Target, a bacterial Holliday junction resolvase: MRESIFHGEWMKSWRHHYPGCHIVKVPDMPKTAGARFLPPKPYDIYAVWNGRFYAMELKLRTDLGGFPFKEATEWQINNLKEAKENGACAYFVMNYRVSAISERQRKKVGFDKKRLNWAFFIDVEDLTEVDSSLDAKSVPFKFMLESPLFKSIEKEGEFWDIPAFTAYGGKE

Starting minibinder: SSRRIIVLGHIAIYLYYDRGDEKKALELLREIAKIAKDKDDVEVLEKLLKRVDPDSELGKAIREIIESVLKQ

Computed backbone of the complex, before any changes:
Amino acid sequence: MRESIFHGEWMKSWRHHYPGCHIVKVPDMPKTAGARFLPPKPYDIYAVWNGRFYAMELKLRTDLGGFPFKEATEWQINNLKEAKENGACAYFVMNYRVSAISERQRKKVGFDKKRLNWAFFIDVEDLTEVDSSLDAKSVPFKFMLESPLFKSIEKEGEFWDIPAFTAYGGKE
Amino acid sequence: SSRRIIVLGHIAIYLYYDRGDEKKALELLREIAKIAKDKDDVEVLEKLLKRVDPDSELGKAIREIIESVLKQ
Repeated sequence: MRESIFHGEWMKSWRHHYPGCHIVKVPDMPKTAGARFLPPKPYDIYAVWNGRFYAMELKLRTDLGGFPFKEATEWQINNLKEAKENGACAYFVMNYRVSAISERQRKKVGFDKKRLNWAFFIDVEDLTEVDSSLDAKSVPFKFMLESPLFKSIEKEGEFWDIPAFTAYGGKE
Repeated sequence: SSRRIIVLGHIAIYLYYDRGDEKKALELLREIAKIAKDKDDVEVLEKLLKRVDPDSELGKAIREIIESVLKQ
């Protein structure tokens, strides 16, 4: 399963819910020899809607393993924080797309579904604090599920519930 | 500052109940105690208290911080 599928769904969902929004997938650096000295893209997607700028780094998980902190690179964190300092809503958006969840795993986390296709999101500064204070290599899935620090949305039919996402993003 | 209290508080709750790491959870409460100052912080702490056993060591620590801030 490729992260680019989630990126495409995210872009399509924004345009579906907010026709006329400004939304851009930041292009990957060219893989030519000259491009190897250029910095990585700052984040995957940005959007402007109703006077708000959204800077978003998208991640994909295909199992209920914790989200490894190392997948939020220092470069990504710094660019998202810079955007937030300038008034943006700056998020990591983590799609958990799990096709089969064992009975053992369901019991372990108190989760009654046999599969999952949710997007969790968290403000970049909150994730940084979790990293520094949790004393772990990853965010446990149970913490993501139960803590109000992580918000989640689902798909409504073929589209992600972007109105629910932006409703949370407009508040502290 | 209230936001950091929220984040640290939820981490402490996870550490206490899900990892059984009372020592680290209480260390985080001591950090919260250093930054909690006003009524907005008390409101956040009261919400955190609703998520824990008030008679646990974690619950007692949260109440002590609330009382300390209100005494100021």

All structures and outcomes here were computed, not measured.

## R4T+L8Y

The starting design was the first reference, meaning the best design so far. On its first helix, Arg4 and Leu8 packed against target Glu129, with Arg4 also forming a salt bridge. With R4T+L8Y, the binder was predicted to grip the target less well. Thr4 hydrogen-bonded to Glu129 and Tyr8 lay against target Ser133. Losing the charge pair may have mattered, but neither swap was tested alone.

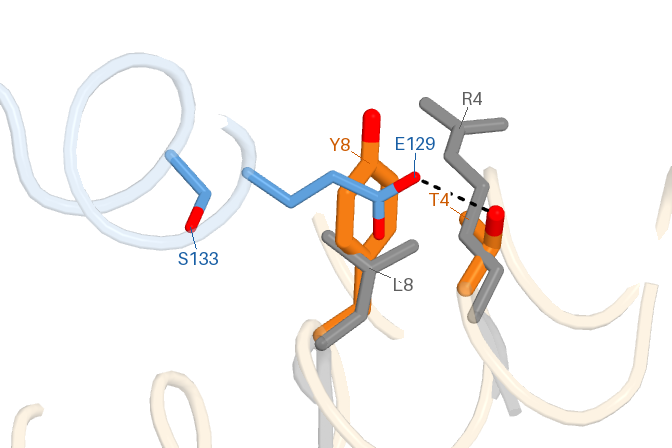
R4T+L8Y beside target Glu129 and Ser133, with old side chains in gray, new ones in orange and target residues in blue. Dashes in these pictures mark polar contacts in a single prediction; the discussion ignores those that don't recur across predictions.

## R3E+R51H

Binder Arg3 formed a salt bridge with target Asp126, while Arg51, on the third helix, rested on target Pro148. With R3E+R51H in place, modelled binding fell far below the reference's. No reliable pose emerged. Glu3 would plausibly repel Asp126, though His51 may have contributed.

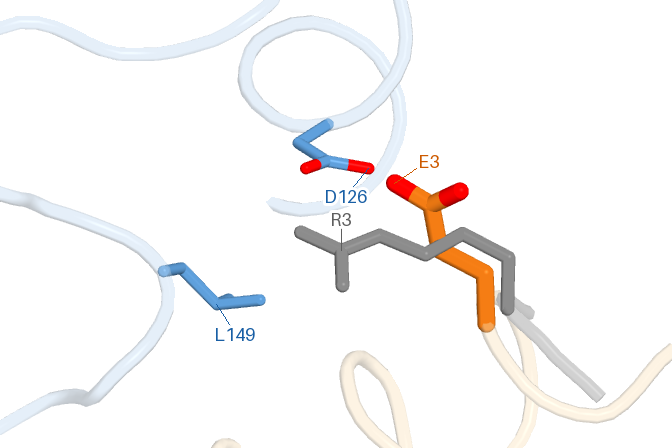
R3E with target Asp126 and Leu149.

## R3I+L15N

This variant replaced Arg3, the partner of target Asp126, and Leu15, which only grazed target Leu134. R3I+L15N was expected to weaken binding greatly. The binder could not be placed with confidence. Isoleucine cannot pair with a carboxylate and asparagine is a poor helix former, so either swap could have hurt.

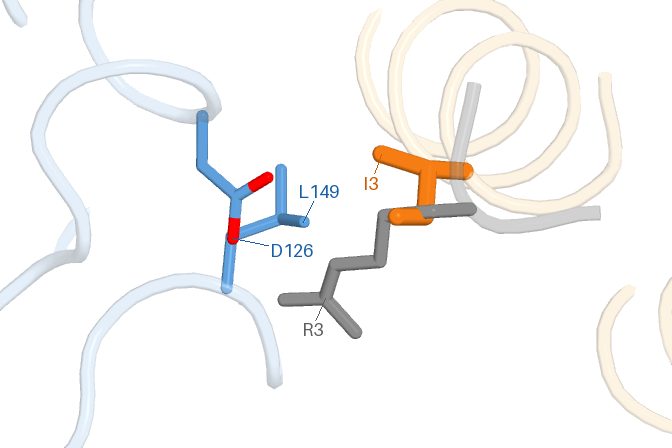
R3I with target Asp126 and Leu149.

## R3M

Here Arg3, with its salt bridge to target Asp126, was changed alone. The predicted consequence of R3M was much weaker binding, and the pose was again uncertain. Methionine is long and flexible but uncharged, suggesting that reach alone could not replace arginine's charged tip.

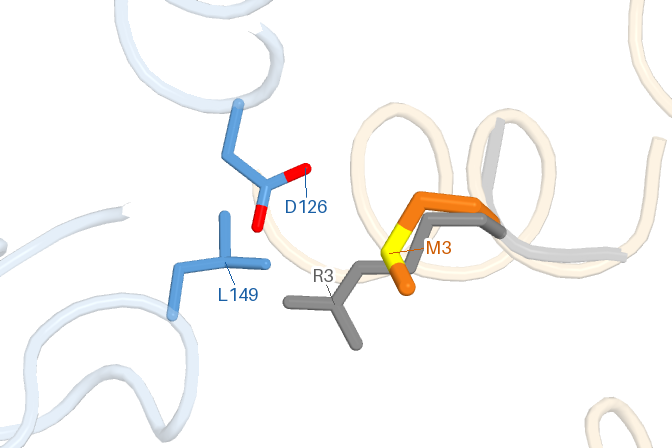
R3M with target Asp126 and Leu149.

## Y14I

Tyr14, further along the binder's first helix, packed against target Leu134, Pro140 and Phe143. With Y14I, the predicted grip was far worse. No dependable pose was found. A short, branched side chain probably could not cover this hydrophobic patch as a flat ring did.

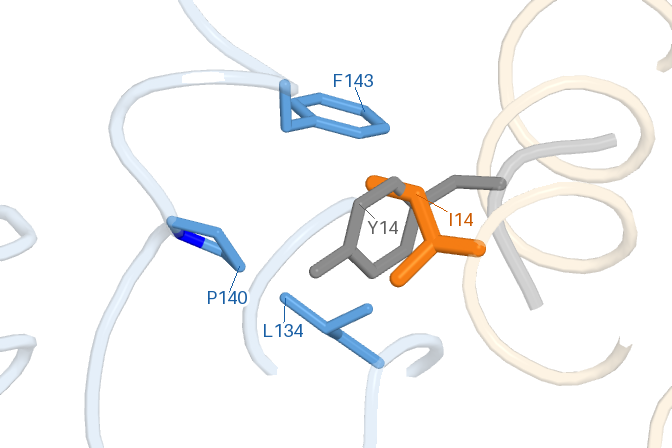
Y14I with target Leu134, Pro140 and Phe143.

## R3N+L8H

In the reference, Arg3 paired with target Asp126 and Leu8 leaned on target Glu129. With R3N+L8H in place, the target was engaged less well in the model. Asn3 hydrogen-bonded to Asp126 and His8 to target Ser133, while binder His10 lost target Leu149. A neutral hydrogen bond may have been a poor substitute for the salt bridge, though the swaps were not separated.

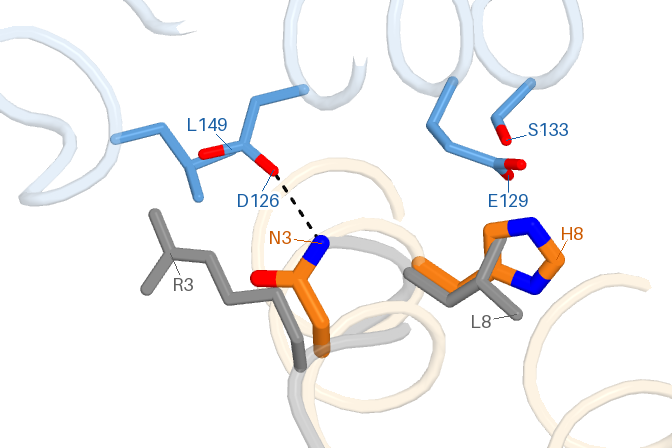
R3N+L8H with target Asp126, Glu129, Ser133 and Leu149.

## R3K

This swap kept the positive charge with which binder Arg3 met target Asp126. R3K was expected to weaken binding. Lys3 made no salt bridge and sat near the like charge of target Lys84, and neighboring binder residues lost some packing. The site apparently needed arginine's longer reach and broad guanidinium group as well as its charge.

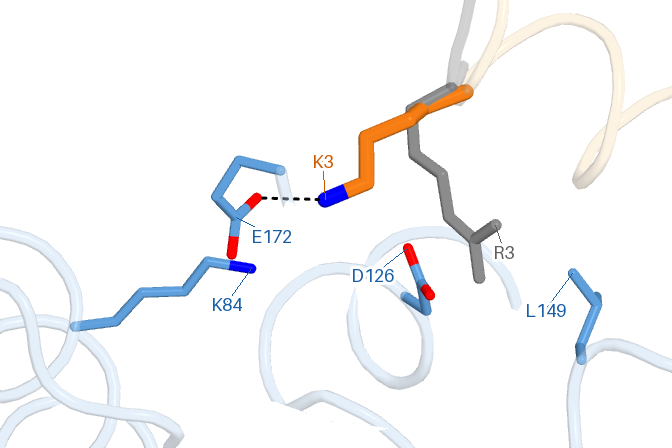
R3K with target Lys84, Asp126, Leu149 and Glu172.

## R3Y+R4E

Binder Arg3 and Arg4 formed salt bridges with target Asp126 and Glu129, respectively. The computed consequence of R3Y+R4E was a large loss of binding. No pose could be trusted. Removing both positive charges and adding a negative one probably suited this acidic surface badly.

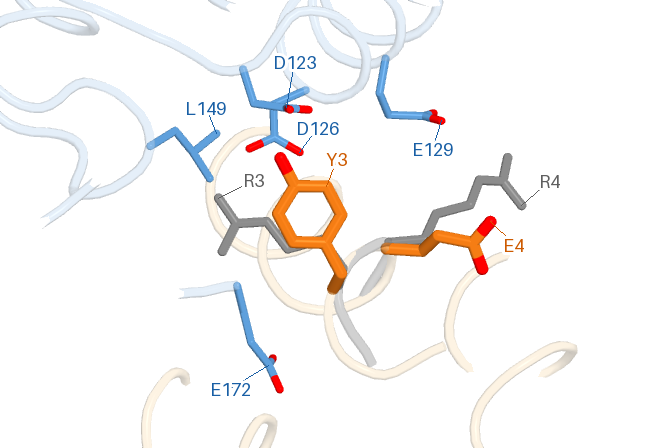
R3Y+R4E laid onto the reference's pose, with target Asp123, Asp126, Glu129, Leu149 and Glu172.

## Y14H+K24G

Binder Tyr14 covered target Leu134, Pro140 and Phe143, and Lys24, on the second helix, just brushed target Ser133. With Y14H+K24G, the modelled grip was worse. His14 kept Pro140 and Phe143 but not Leu134, and Gly24 made no lasting contact. The smaller, more polar ring may have suited the patch less, or glycine may have loosened its helix.

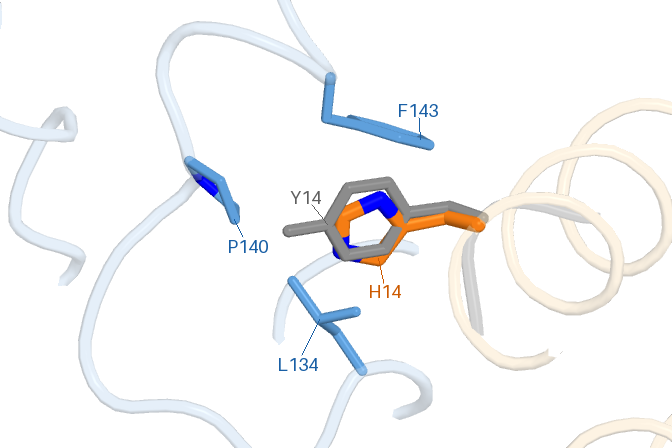
Y14H with target Leu134, Pro140 and Phe143.

## L15R

Leu15, on the binder's first helix, had only marginal contact with target Leu134. With L15R in place, predicted binding was far poorer than the reference's. The complex had no convincing pose. So faint a contact does not explain the loss, though a long, charged side chain may have crowded the interface or disturbed the binder's own packing.

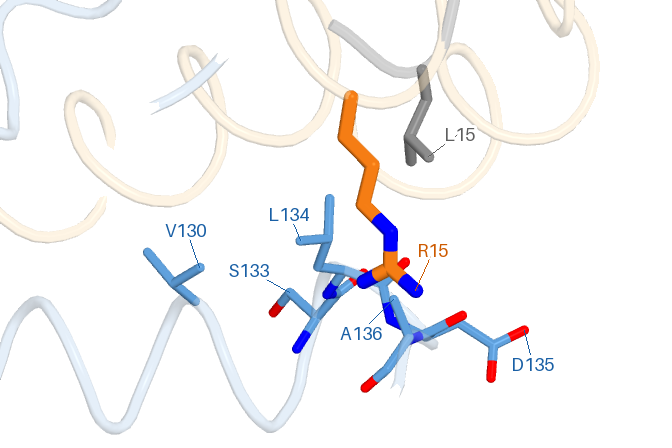
L15R laid onto the reference's pose, with target Val130, Ser133, Leu134, Asp135 and Ala136.

## L28S

Leu28, on the binder's second helix, lay just within reach of target Ser133. L28S was expected to weaken binding. Ser28 had no persistent target contact, and binder Leu8 lost its packing on Glu129, although Lys24 gained a salt bridge with target Asp135. Leucine's bulk may have helped support the first helix.

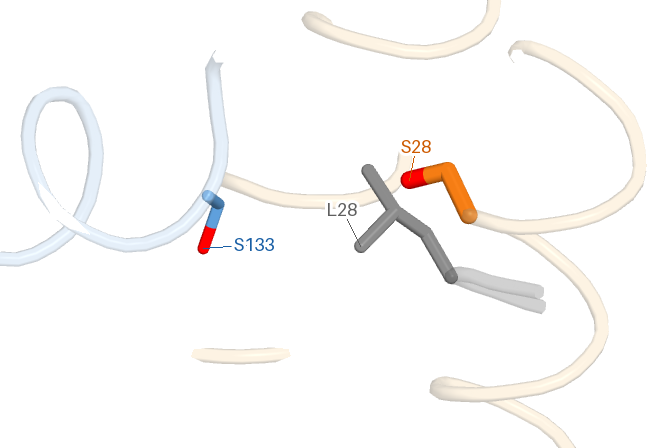
L28S with target Ser133.

## H10F

Binder His10 packed against Pro148 and Leu149 in a target loop. For H10F, the prediction was weaker binding. Phe10 kept Pro148 but lost Leu149, so the larger, nonpolar ring seemed to fit this loop less well.

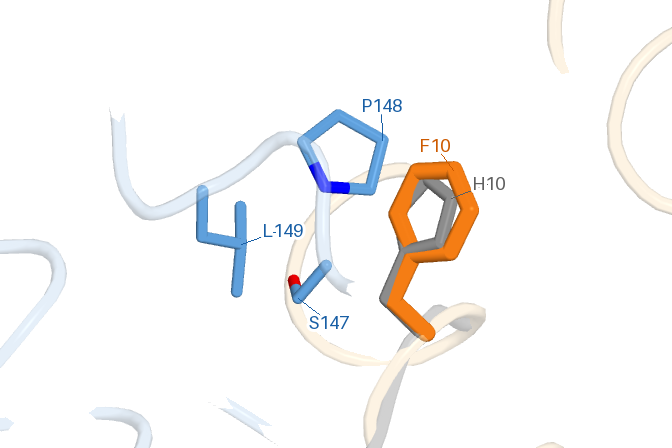
H10F with target Ser147, Pro148 and Leu149.

## Y14F

This swap removed only the hydroxyl from binder Tyr14, which lay on target Leu134, Pro140 and Phe143. With Y14F, the binder was predicted to grip better, and the variant became the reference. Phe14 packed against Pro140, Lys142 and Phe143. Given the isoleucine and histidine variants, the patch seemed to prefer a nonpolar aromatic ring. Binder Arg19 lost its hydrogen bond to the Leu134 backbone, as it had in several poorer variants, so that bond appeared dispensable.

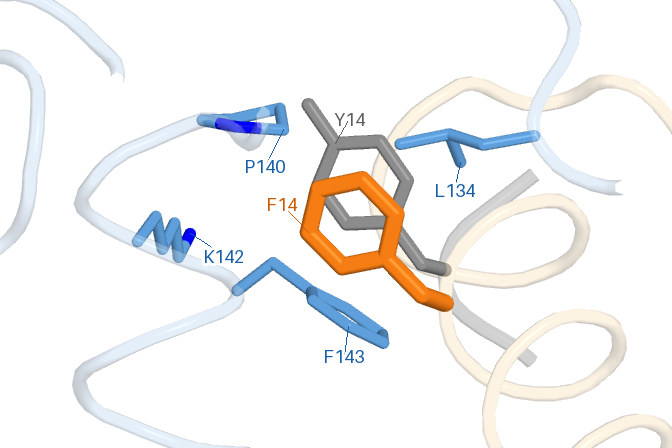
Y14F with target Leu134, Pro140, Lys142 and Phe143.

## R4Y

In the new reference, Arg4 still packed against target Glu129 and formed a salt bridge with it. With R4Y in place, modelled engagement was far worse. Tyr4 kept the packing but not the salt bridge. A bulky, neutral ring was probably a poor match for this acidic spot.

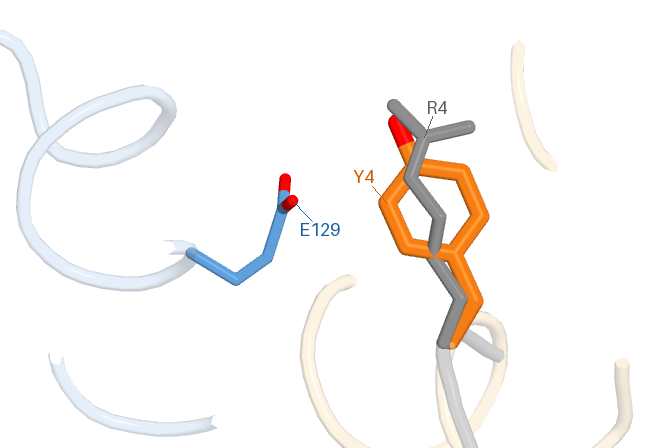
R4Y with target Glu129.

## L8K

Binder Leu8 rested on target Glu129 but could not complement its charge. L8K was expected to improve binding, and it joined Y14F in the reference. Lys8 kept the packing, added a salt bridge with Glu129 and hydrogen-bonded to target Ser133. Lysine likely suited the site because its hydrocarbon stem could pack like leucine while its tip paired with the acid.

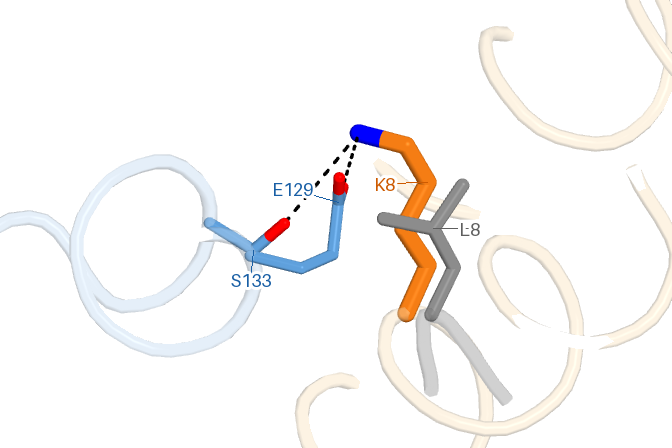
L8K with target Glu129 and Ser133.

## R4K+I6R

Binder Arg4 paired with target Glu129, while Ile6, on the same helix, scarcely reached target Leu149. The predicted consequence of R4K+I6R was stronger binding, and both swaps were carried forward. Lys4 packed on Glu129 without a salt bridge, and Arg6 formed one with target Asp126. Binder Arg3 gained a salt bridge with Asp123 and packing on Glu125, though it also neared Lys84. Extra positive charge at this acidic cluster may explain the gain, but neither swap was isolated.

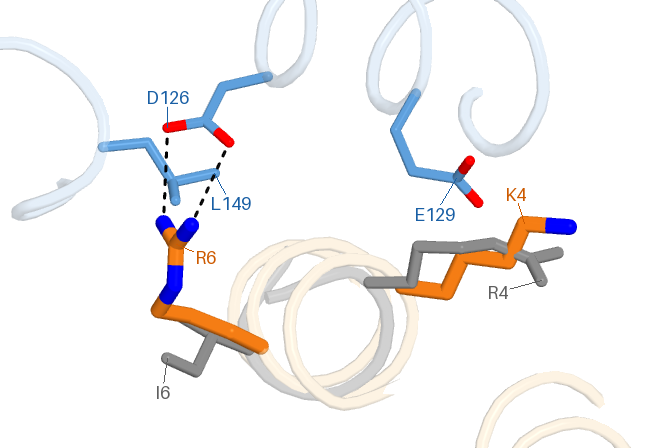
R4K+I6R with target Asp126, Glu129 and Leu149.

## I11V+D18T

Binder Ile11 by now packed against target Val130, Ser133, Leu134 and Phe143. Asp18, on the same helix, formed a salt bridge with target Lys142 but lay near the like charge of Glu146. With I11V+D18T, the predicted grip was better, and this became the reference. Val11 kept the same partners, while Thr18 packed on Lys142 and hydrogen-bonded to Glu146. Binder Arg19 gained packing on Pro140, and Lys8 lost its bond to Ser133. Relieving the repulsion may have outweighed the lost salt bridge, though valine's share is unknown.

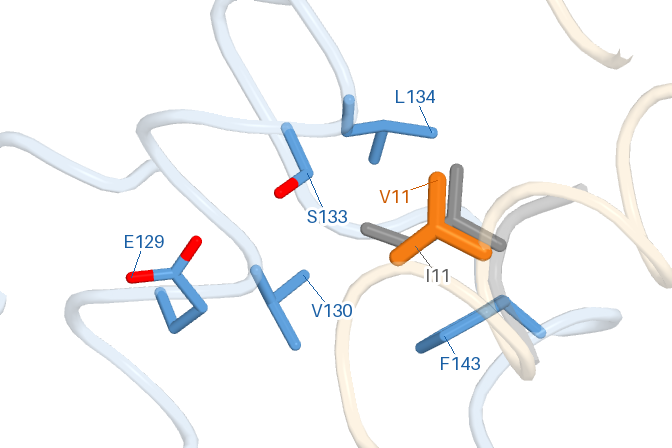
I11V with target Glu129, Val130, Ser133, Leu134 and Phe143.

## The final design

The best design overall carried R4K+I6R+L8K+I11V+Y14F+D18T. It was predicted to bind far better than the starting design, with a confidently modelled interface.

Final sequence: SSRKIRVKGHVAIFLYYTRGDEKKALELLREIAKIAKDKDDVEVLEKLLKRVDPDSELGKAIREIIESVLKQ

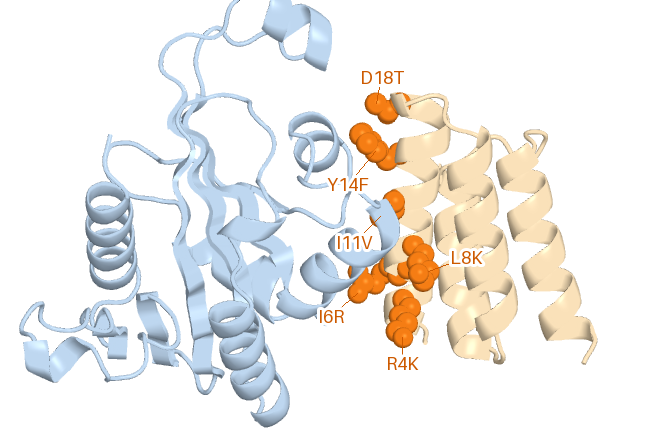
The final complex, with the target in pale blue, the binder in pale orange and side chains that differ from the start as orange spheres.

## What the target wants

The predictions favored a first helix with a positively charged start facing the target's acidic residues. Arg3 tolerated none of the replacements tried, even lysine, and ended with salt bridges to target Asp123, Glu125, Asp126 and Glu172. The best design added Arg6 against Asp126, with Lys4 and Lys8 against Glu129.

Further along, the predictions favored close nonpolar packing: binder Val7 and Val11 around target Val130, Phe14 on Pro140 and Phe143, and His10 on Pro148 and Leu149. Neutral, polar Thr18 fitted between the opposite charges of target Lys142 and Glu146, though it was tested only alongside Val11. From the other helices, binder Lys24 met Asp135, Leu28 met Ser133 and Arg51 met Pro148.

The models argued against neutral or acidic residues at binder positions 3 and 4, phenylalanine at 10 and isoleucine at 14. They also disfavored arginine in place of Leu15 and serine in place of Leu28, even though both leucines originally made little contact with the target.